# Side-chain replacements in a nanobody against a Pedobacter cold shock domain-containing protein

Target sequence: MRTGIILSYNRAARYGFVKDINGQKIRFYNEDPLTFFQRLDVVRFRIAFIGSCLRAVNVIHVIDKHGKTISMRTMIN

Starting nanobody: QVQLQESGGGLVQAGGSLRLSCAASGSISSLNPMGWYRQAPGKQREFVAISFGKITEYAGSVKGRFTISRDNAKNTVYLQMNSLEPEDTAVYYCNVLKDLRFYWGQGTQVTVSA

Folding the sequences together gives this model.
């Protein structure tokens, strides 16, 4: 499992991009119909080759001890 | 526990530059995300920049003018602010994510006069 942040997410298409800690920009699709992503959400994911293309798969939120998603956007409140 | 200390704020004329520093005490590494945020009077705190491993990301309003950098040997993150505008006036805060908790500094005031 790698850690990274969400760069972008299109809710209608359920596609987006993550950036991993190595600075690599990687496309993903959202596998969980109950979840949405926002820019700067902290996520964990795996790398897979699908055809000749690199993809981020199993993209899930990092959760704090209170059950809340962790994001680098705004942390007050 | 992590303690953060911002410095380098001040008063500057529009078009000028400032460099902010945020020194962290405690055990952190480049795998602990560190960020810069700002809060102008009457506004919510907003994201400015983040450093996380080789990840650097900026708010659109500062991209091209601000540069985040990090000295891991000193546990310090910097924000180089160029071409400052009055709209950049705010209290600037740094944070770090460690052990699924955010730690915040006290803030440093940046004031940009016309």
């Amino acid at each position: 499992m790698r850690t990274g942040i969400i760069l972008s997410y299109n809710r209608a298409a359920r596609y987006g991009f993550v950036k991993d800690i190595n600075g690599q920009k990687i496309r993903f699709y959202n596998e969980d119909p109950l979840t949405f992503f926002q820019r700067l959400d902290v996520v964990r994911f795996r790398i897979a080759f699908i055809g000749s293309c690199l993809r981020a798969v199993n993209v899930i939120h990092v959760i704090d001890k209170h059950g809340k998603t962790i994001s680098m956007r705004t942390m007050i409140n | 526990q992590v303690q953060l200390q911002e410095s380098g704020g001040g008063l500057v004329q529009a078009g000028g530059s400032l460099r902010l520093s945020c020194a962290a005490s405690g055990s952190i590494s480049s795998l602990n995300p560190m960020g810069w945020y700002r809060q102008a009077p009457g506004k919510q705190r907003e994201f400015v920049a983040i450093s996380f491993g080789k990840i650097t990301e900026y708010a659109g309003s500062v991209k091209g003018r601000f540069t985040i950098s990090r000295d891991n040997a000193k546990n310090t993150v910097y924000l180089q602010m160029n071409s400052l505008e009055p709209e950049d006036t705010a209290v600037y805060y740094c944070n770090v994510l460690k052990d699924l908790r955010f730690y915040w500094g006290q803030g440093t005031q940046v004031t940009v006069s016309a």

The target is a cold shock domain-containing protein from Pedobacter, or possibly one domain of it. Its site combines hydrophobic residues on strands (I5, L7, L40, V42) and loops (I21, I70, M72, M75) with positively charged K19 and R39. Numbering is sequential along each chain and follows no antibody scheme.

Nothing here is measured: structures and outcomes are all computed predictions. Each design is made from the parent sequence, meaning the best one so far.

## Design 1: I55V and F102D

Binder I55, in CDR2, touches target I5, K19, D20 and I21; binder F102, in CDR3, touches target I70, M72 and M75. If these replacements go ahead, the parent sequence is predicted to remain by far the better binder. No reliable pose emerges. A charge among hydrophobic groups is probably costly, but the two effects cannot be separated.

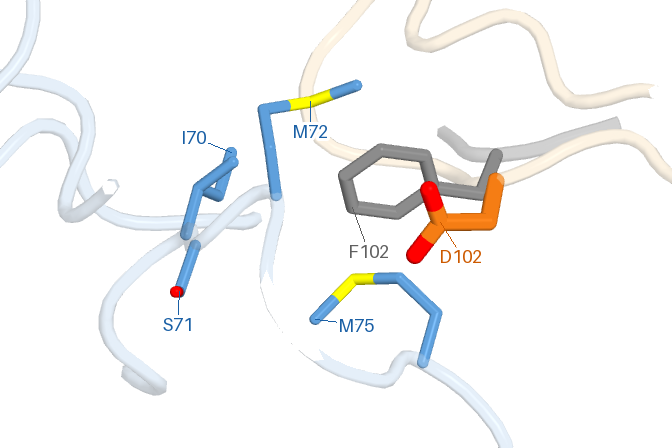
F102D laid onto the parent's pose near target I70, M72 and M75, with the old side chain gray, the new one orange and target residues blue. In every panel, a dashed line is a polar contact in that particular model; a bond that most other predictions lack is treated as absent in the text.

## Design 2: I55M

Binder I55 lies against target I5 and K19 through I21. Modelling I55M suggests better binding, and it is carried forward. M55 keeps only target I5 and K19, but binder I50 gains target I5 and binder F52 gains target D20. Flexible, unbranched methionine may let its neighbours settle closer.

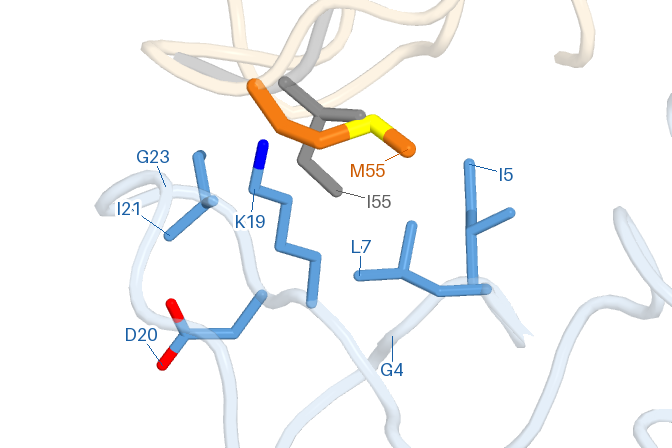
I55M beside target I5, K19, D20 and I21.

## Design 3: F52L and F102T

Binder F52, in CDR2, covers target T3, I5, D20 and I21, while binder F102 meets target I70 and M72. When both replacements enter the parent sequence, predicted binding declines sharply. The pose is uncertain; losing aromatic surface on both patches may be responsible.

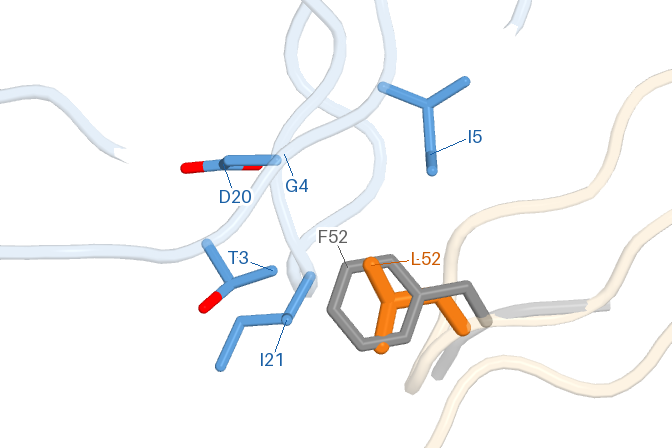
F52L beside target T3, I5, D20 and I21.

## Design 4: L97V

Binder L97, in CDR3, rests on target V42 and I70. Bottom line on L97V: much poorer predicted binding. There is no dependable pose, but valine is also hydrophobic, so its shorter reach or branching near the backbone is the likely problem.

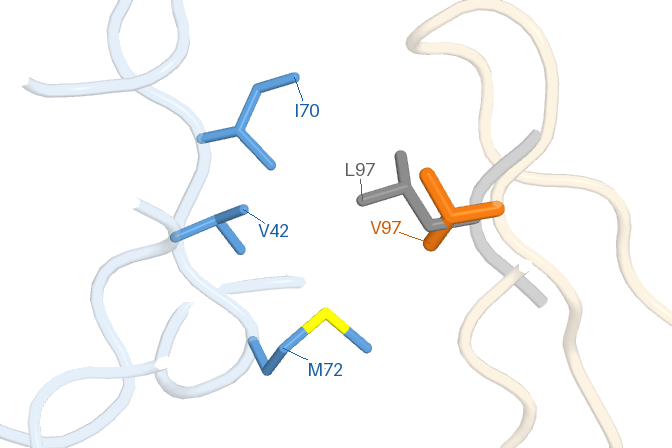
L97V beside target V42, I70 and M72.

## Design 5: G53I and K54I

In CDR2, binder G53 grazes target I21. Binder K54 shares a backbone hydrogen bond with that residue and touches target N22. The expectation from modelling is that this pair greatly weakens binding. The nanobody has no convincing placement, perhaps because adjacent branched residues distort the loop.

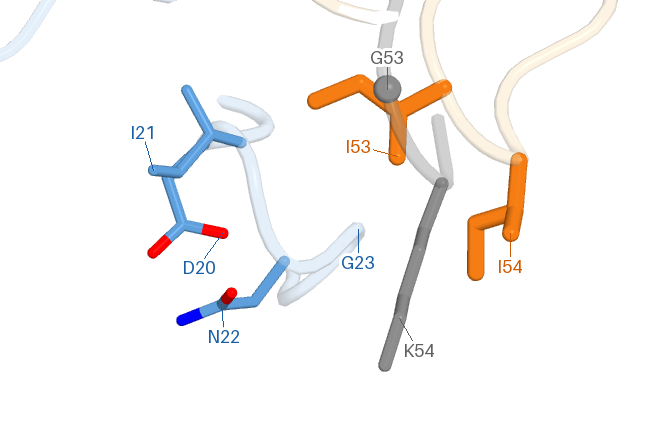
G53I and K54I beside target I21, N22 and G23.

## Design 6: P33M and G53W

Binder P33, in CDR1, contacts target M72, and binder G53 skims target I21. If both replacements are made, the parent sequence is expected to bind far better than the variant. No pose is trustworthy. Proline and glycine each shape the backbone, so either loss could disturb a loop.

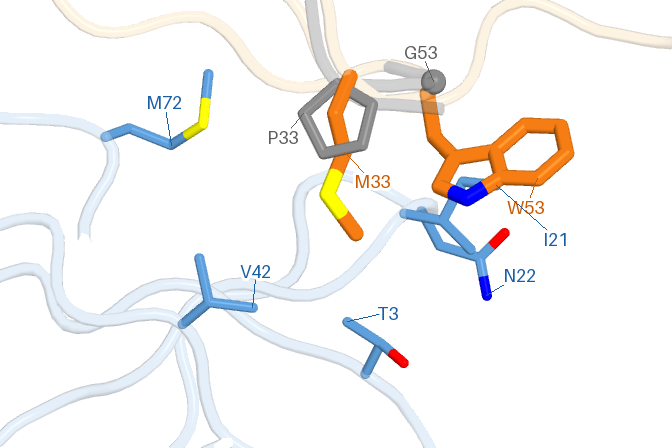
P33M and G53W laid onto the parent's pose near target I21, N22 and M72.

## Design 7: K54S and E57V

Binder K54 engages target I21 and N22. Binder E57, also in CDR2, touches target L7 and forms salt bridges with target K19 and R39. Modelling the pair suggests much poorer binding.

S54 loses the backbone bond and only brushes target G23, while V57 trades the salt bridges for contact with target L40. Binder I50 shifts from target I5 to L40, binder Y58 loses its hydrogen bond to target R39, and binder L100 leaves target I70. The new hydrophobic contacts apparently cannot repay these losses.

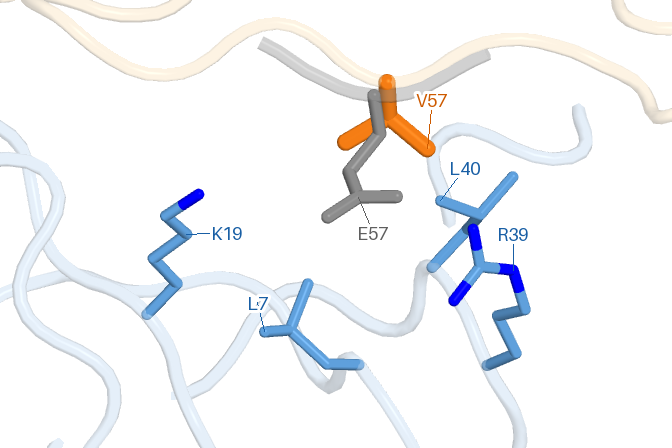
E57V beside target L7, K19, R39 and L40.

## Design 8: G35F

Binder G35, in CDR1, scarcely reaches target M72. When G35F is introduced, computed binding falls steeply. The pose is unresolved; there may simply be no room for a ring.

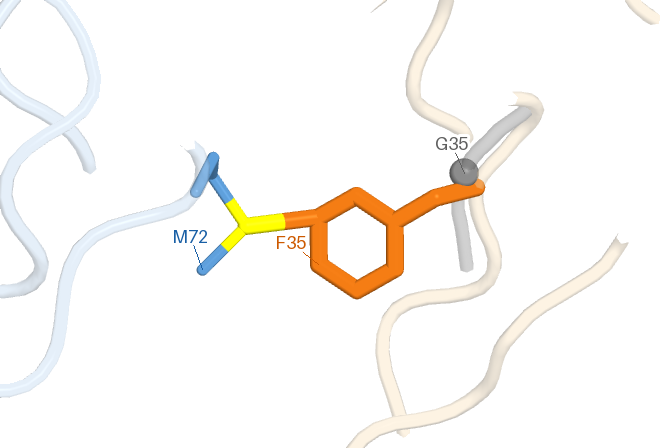
G35F beside target M72.

## Design 9: L31F and L97T

Binder L31, in CDR1, contacts target I21, and binder L97 contacts target V42 and I70. The predicted bottom line: far poorer binding. No clear pose results. Threonine is shaped like valine, so design 4 casts suspicion on L97T, though L31F may contribute.

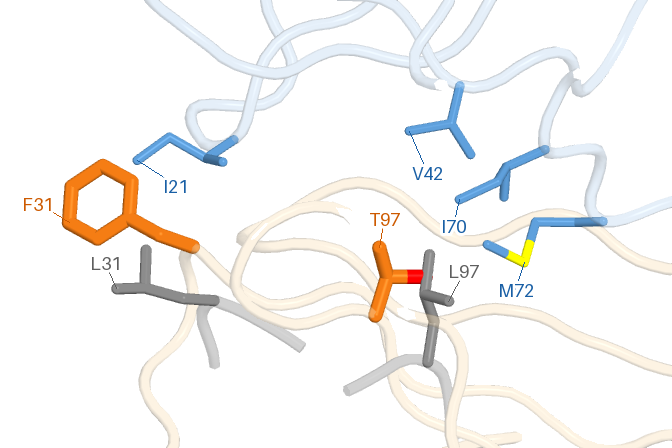
L31F and L97T beside target I21, V42 and I70.

## Design 10: K54Y and F102G

Binder K54 meets target I21 and N22, and binder F102 covers target I70 and M72. The prediction is that these replacements weaken binding greatly. Y54 preserves the lysine's contacts, whereas G102 merely grazes target M75. Binder N95 gains target M75, and binder I50 loses target I5. The missing ring at 102 is the likelier cause.

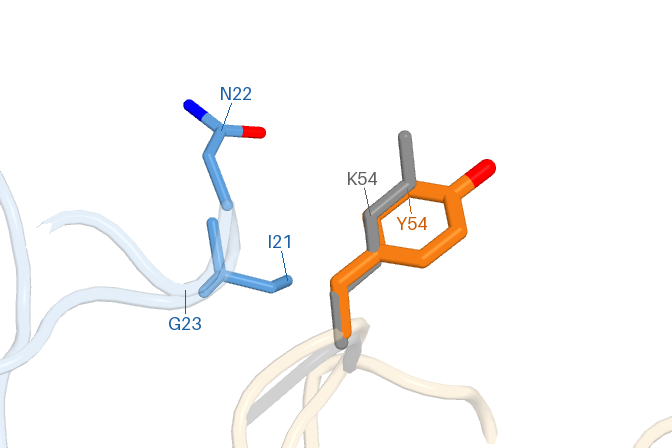
K54Y beside target I21, N22 and G23.

## Design 11: F52V

Binder F52 spans target T3, I5, D20 and I21. If F52V goes ahead, the parent sequence stays well ahead in predicted binding, by a large margin. The variant cannot be placed reliably, and valine is probably too small for this patch.

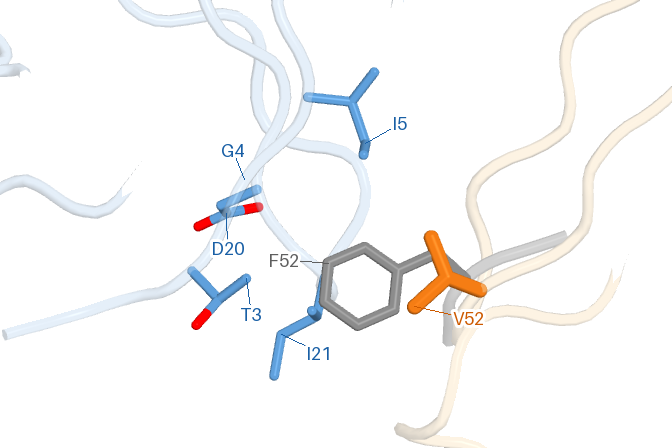
F52V beside target T3, I5, D20 and I21.

## Design 12: F52L

The same binder ring, over target T3, I5, D20 and I21, now becomes leucine. Modelling F52L suggests poorer binding. L52 holds target I5 and I21 but loses the others, consistent with coverage between that of valine and phenylalanine. The decline is milder than in design 3, implying that F102T adds harm there.

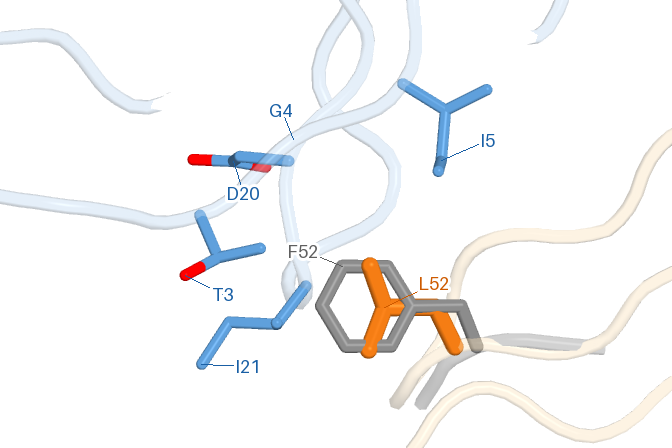
F52L beside target T3, I5, D20 and I21.

## Design 13: S30R and L31G

In CDR1, binder S30 hardly touches target I21, while binder L31 leans on it. When the pair is introduced, predicted binding improves, and both replacements are kept. R30 takes over the contact as G31 all but releases it, and binder P33 gains target I5. Glycine may free the loop while arginine's long chain supplies the packing, but neither is tested alone.

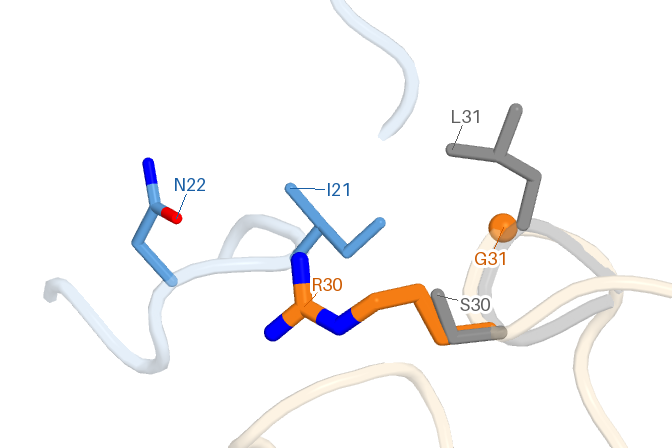
S30R and L31G beside target I21 and N22.

## Design 14: I50V and F52Y

In CDR2, binder I50 touches target I5 and M72, and binder F52 covers target T3, I5, D20 and I21. Bottom line on this pair: improved predicted binding, so both join the parent sequence. V50 retains only target M72. Y52 keeps the ring's contacts and adds a hydrogen bond to the backbone of target T3. That bond plausibly helps, although V50 may share the credit.

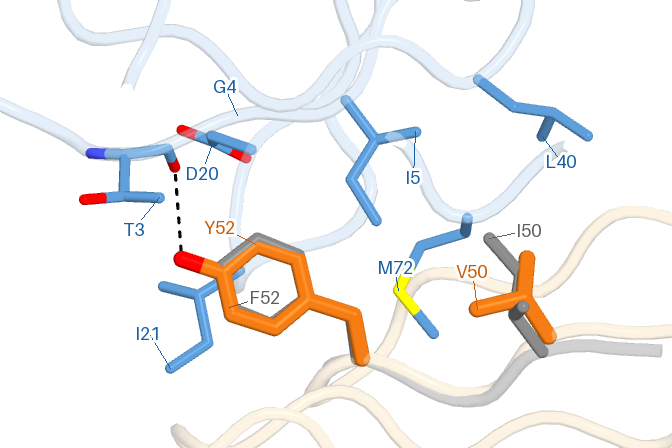
I50V and F52Y beside target T3, I5, I21 and M72.

## Design 15: K54G

Binder K54 bonds through its backbone to target I21 and lies against target N22. The computed expectation is that K54G weakens binding. G54 keeps the bond but loses target N22, suggesting that the side chain adds useful contact or restrains the loop.

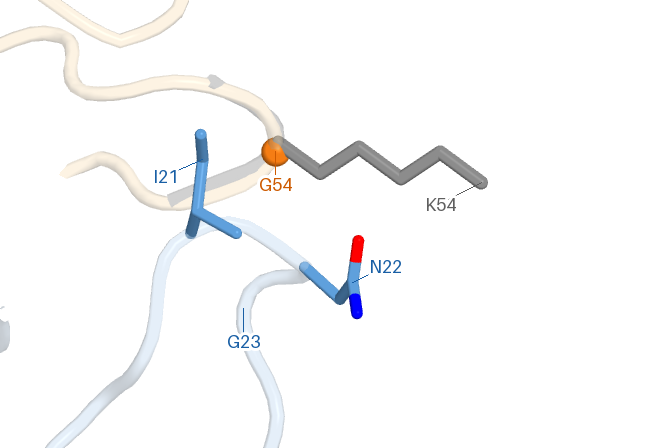
K54G beside target I21, N22 and G23.

## Design 16: P33R

Binder P33 sits against target I5 and M72. If P33R goes ahead, the parent sequence is predicted to be much the better binder. No credible pose appears; a long, charged side chain probably fits this hydrophobic spot poorly.

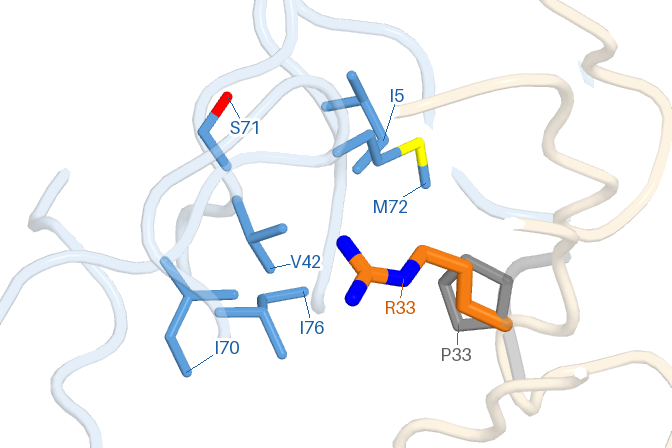
P33R beside target I5, V42, I70 and M72.

## The resulting nanobody

Design 14 is the overall best, carrying S30R, L31G, I50V, F52Y and I55M. It is predicted to bind far better than the start, and its interface is modelled with confidence.

Final sequence: QVQLQESGGGLVQAGGSLRLSCAASGSISRGNPMGWYRQAPGKQREFVAVSYGKMTEYAGSVKGRFTISRDNAKNTVYLQMNSLEPEDTAVYYCNVLKDLRFYWGQGTQVTVSA

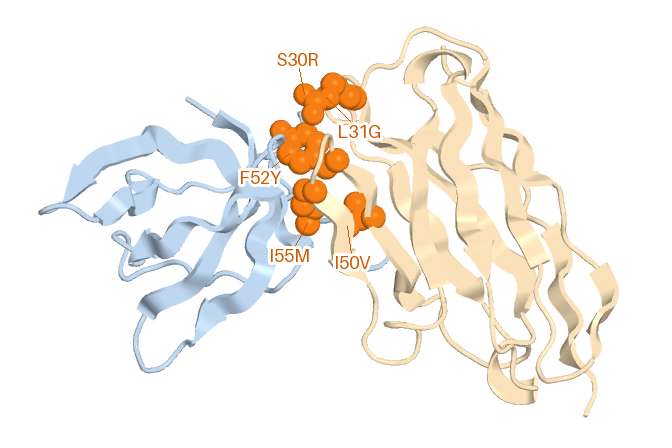
The whole final complex, with the target pale blue, the binder pale orange and side chains that differ from the start as orange spheres.

## What this target wants

The predictions favor hydrophobic coverage supported by polar anchors. Around target I5 and I21, they prefer an aromatic ring at binder 52, best as tyrosine alongside V50, with flexible methionine at 55 and R30 paired with G31. Around target V42, I70 and M72, they favor compact proline at binder 33, leucine's reach at 97 and probably a ring at 102, which is only changed in pairs.

The favored polar anchors are binder K54 against target I21 and N22 and, again on paired evidence, an acid at binder 57 facing target K19 and R39. Hydrogen bonds from binder Y37 and Y58 to target M72 and R39, respectively, appear in the final model, but those positions are untested.

The predictions argue against shrinking binder 52, 54 or 97, placing charge at 33 or probably 102, and adding bulk at 35 or possibly 53.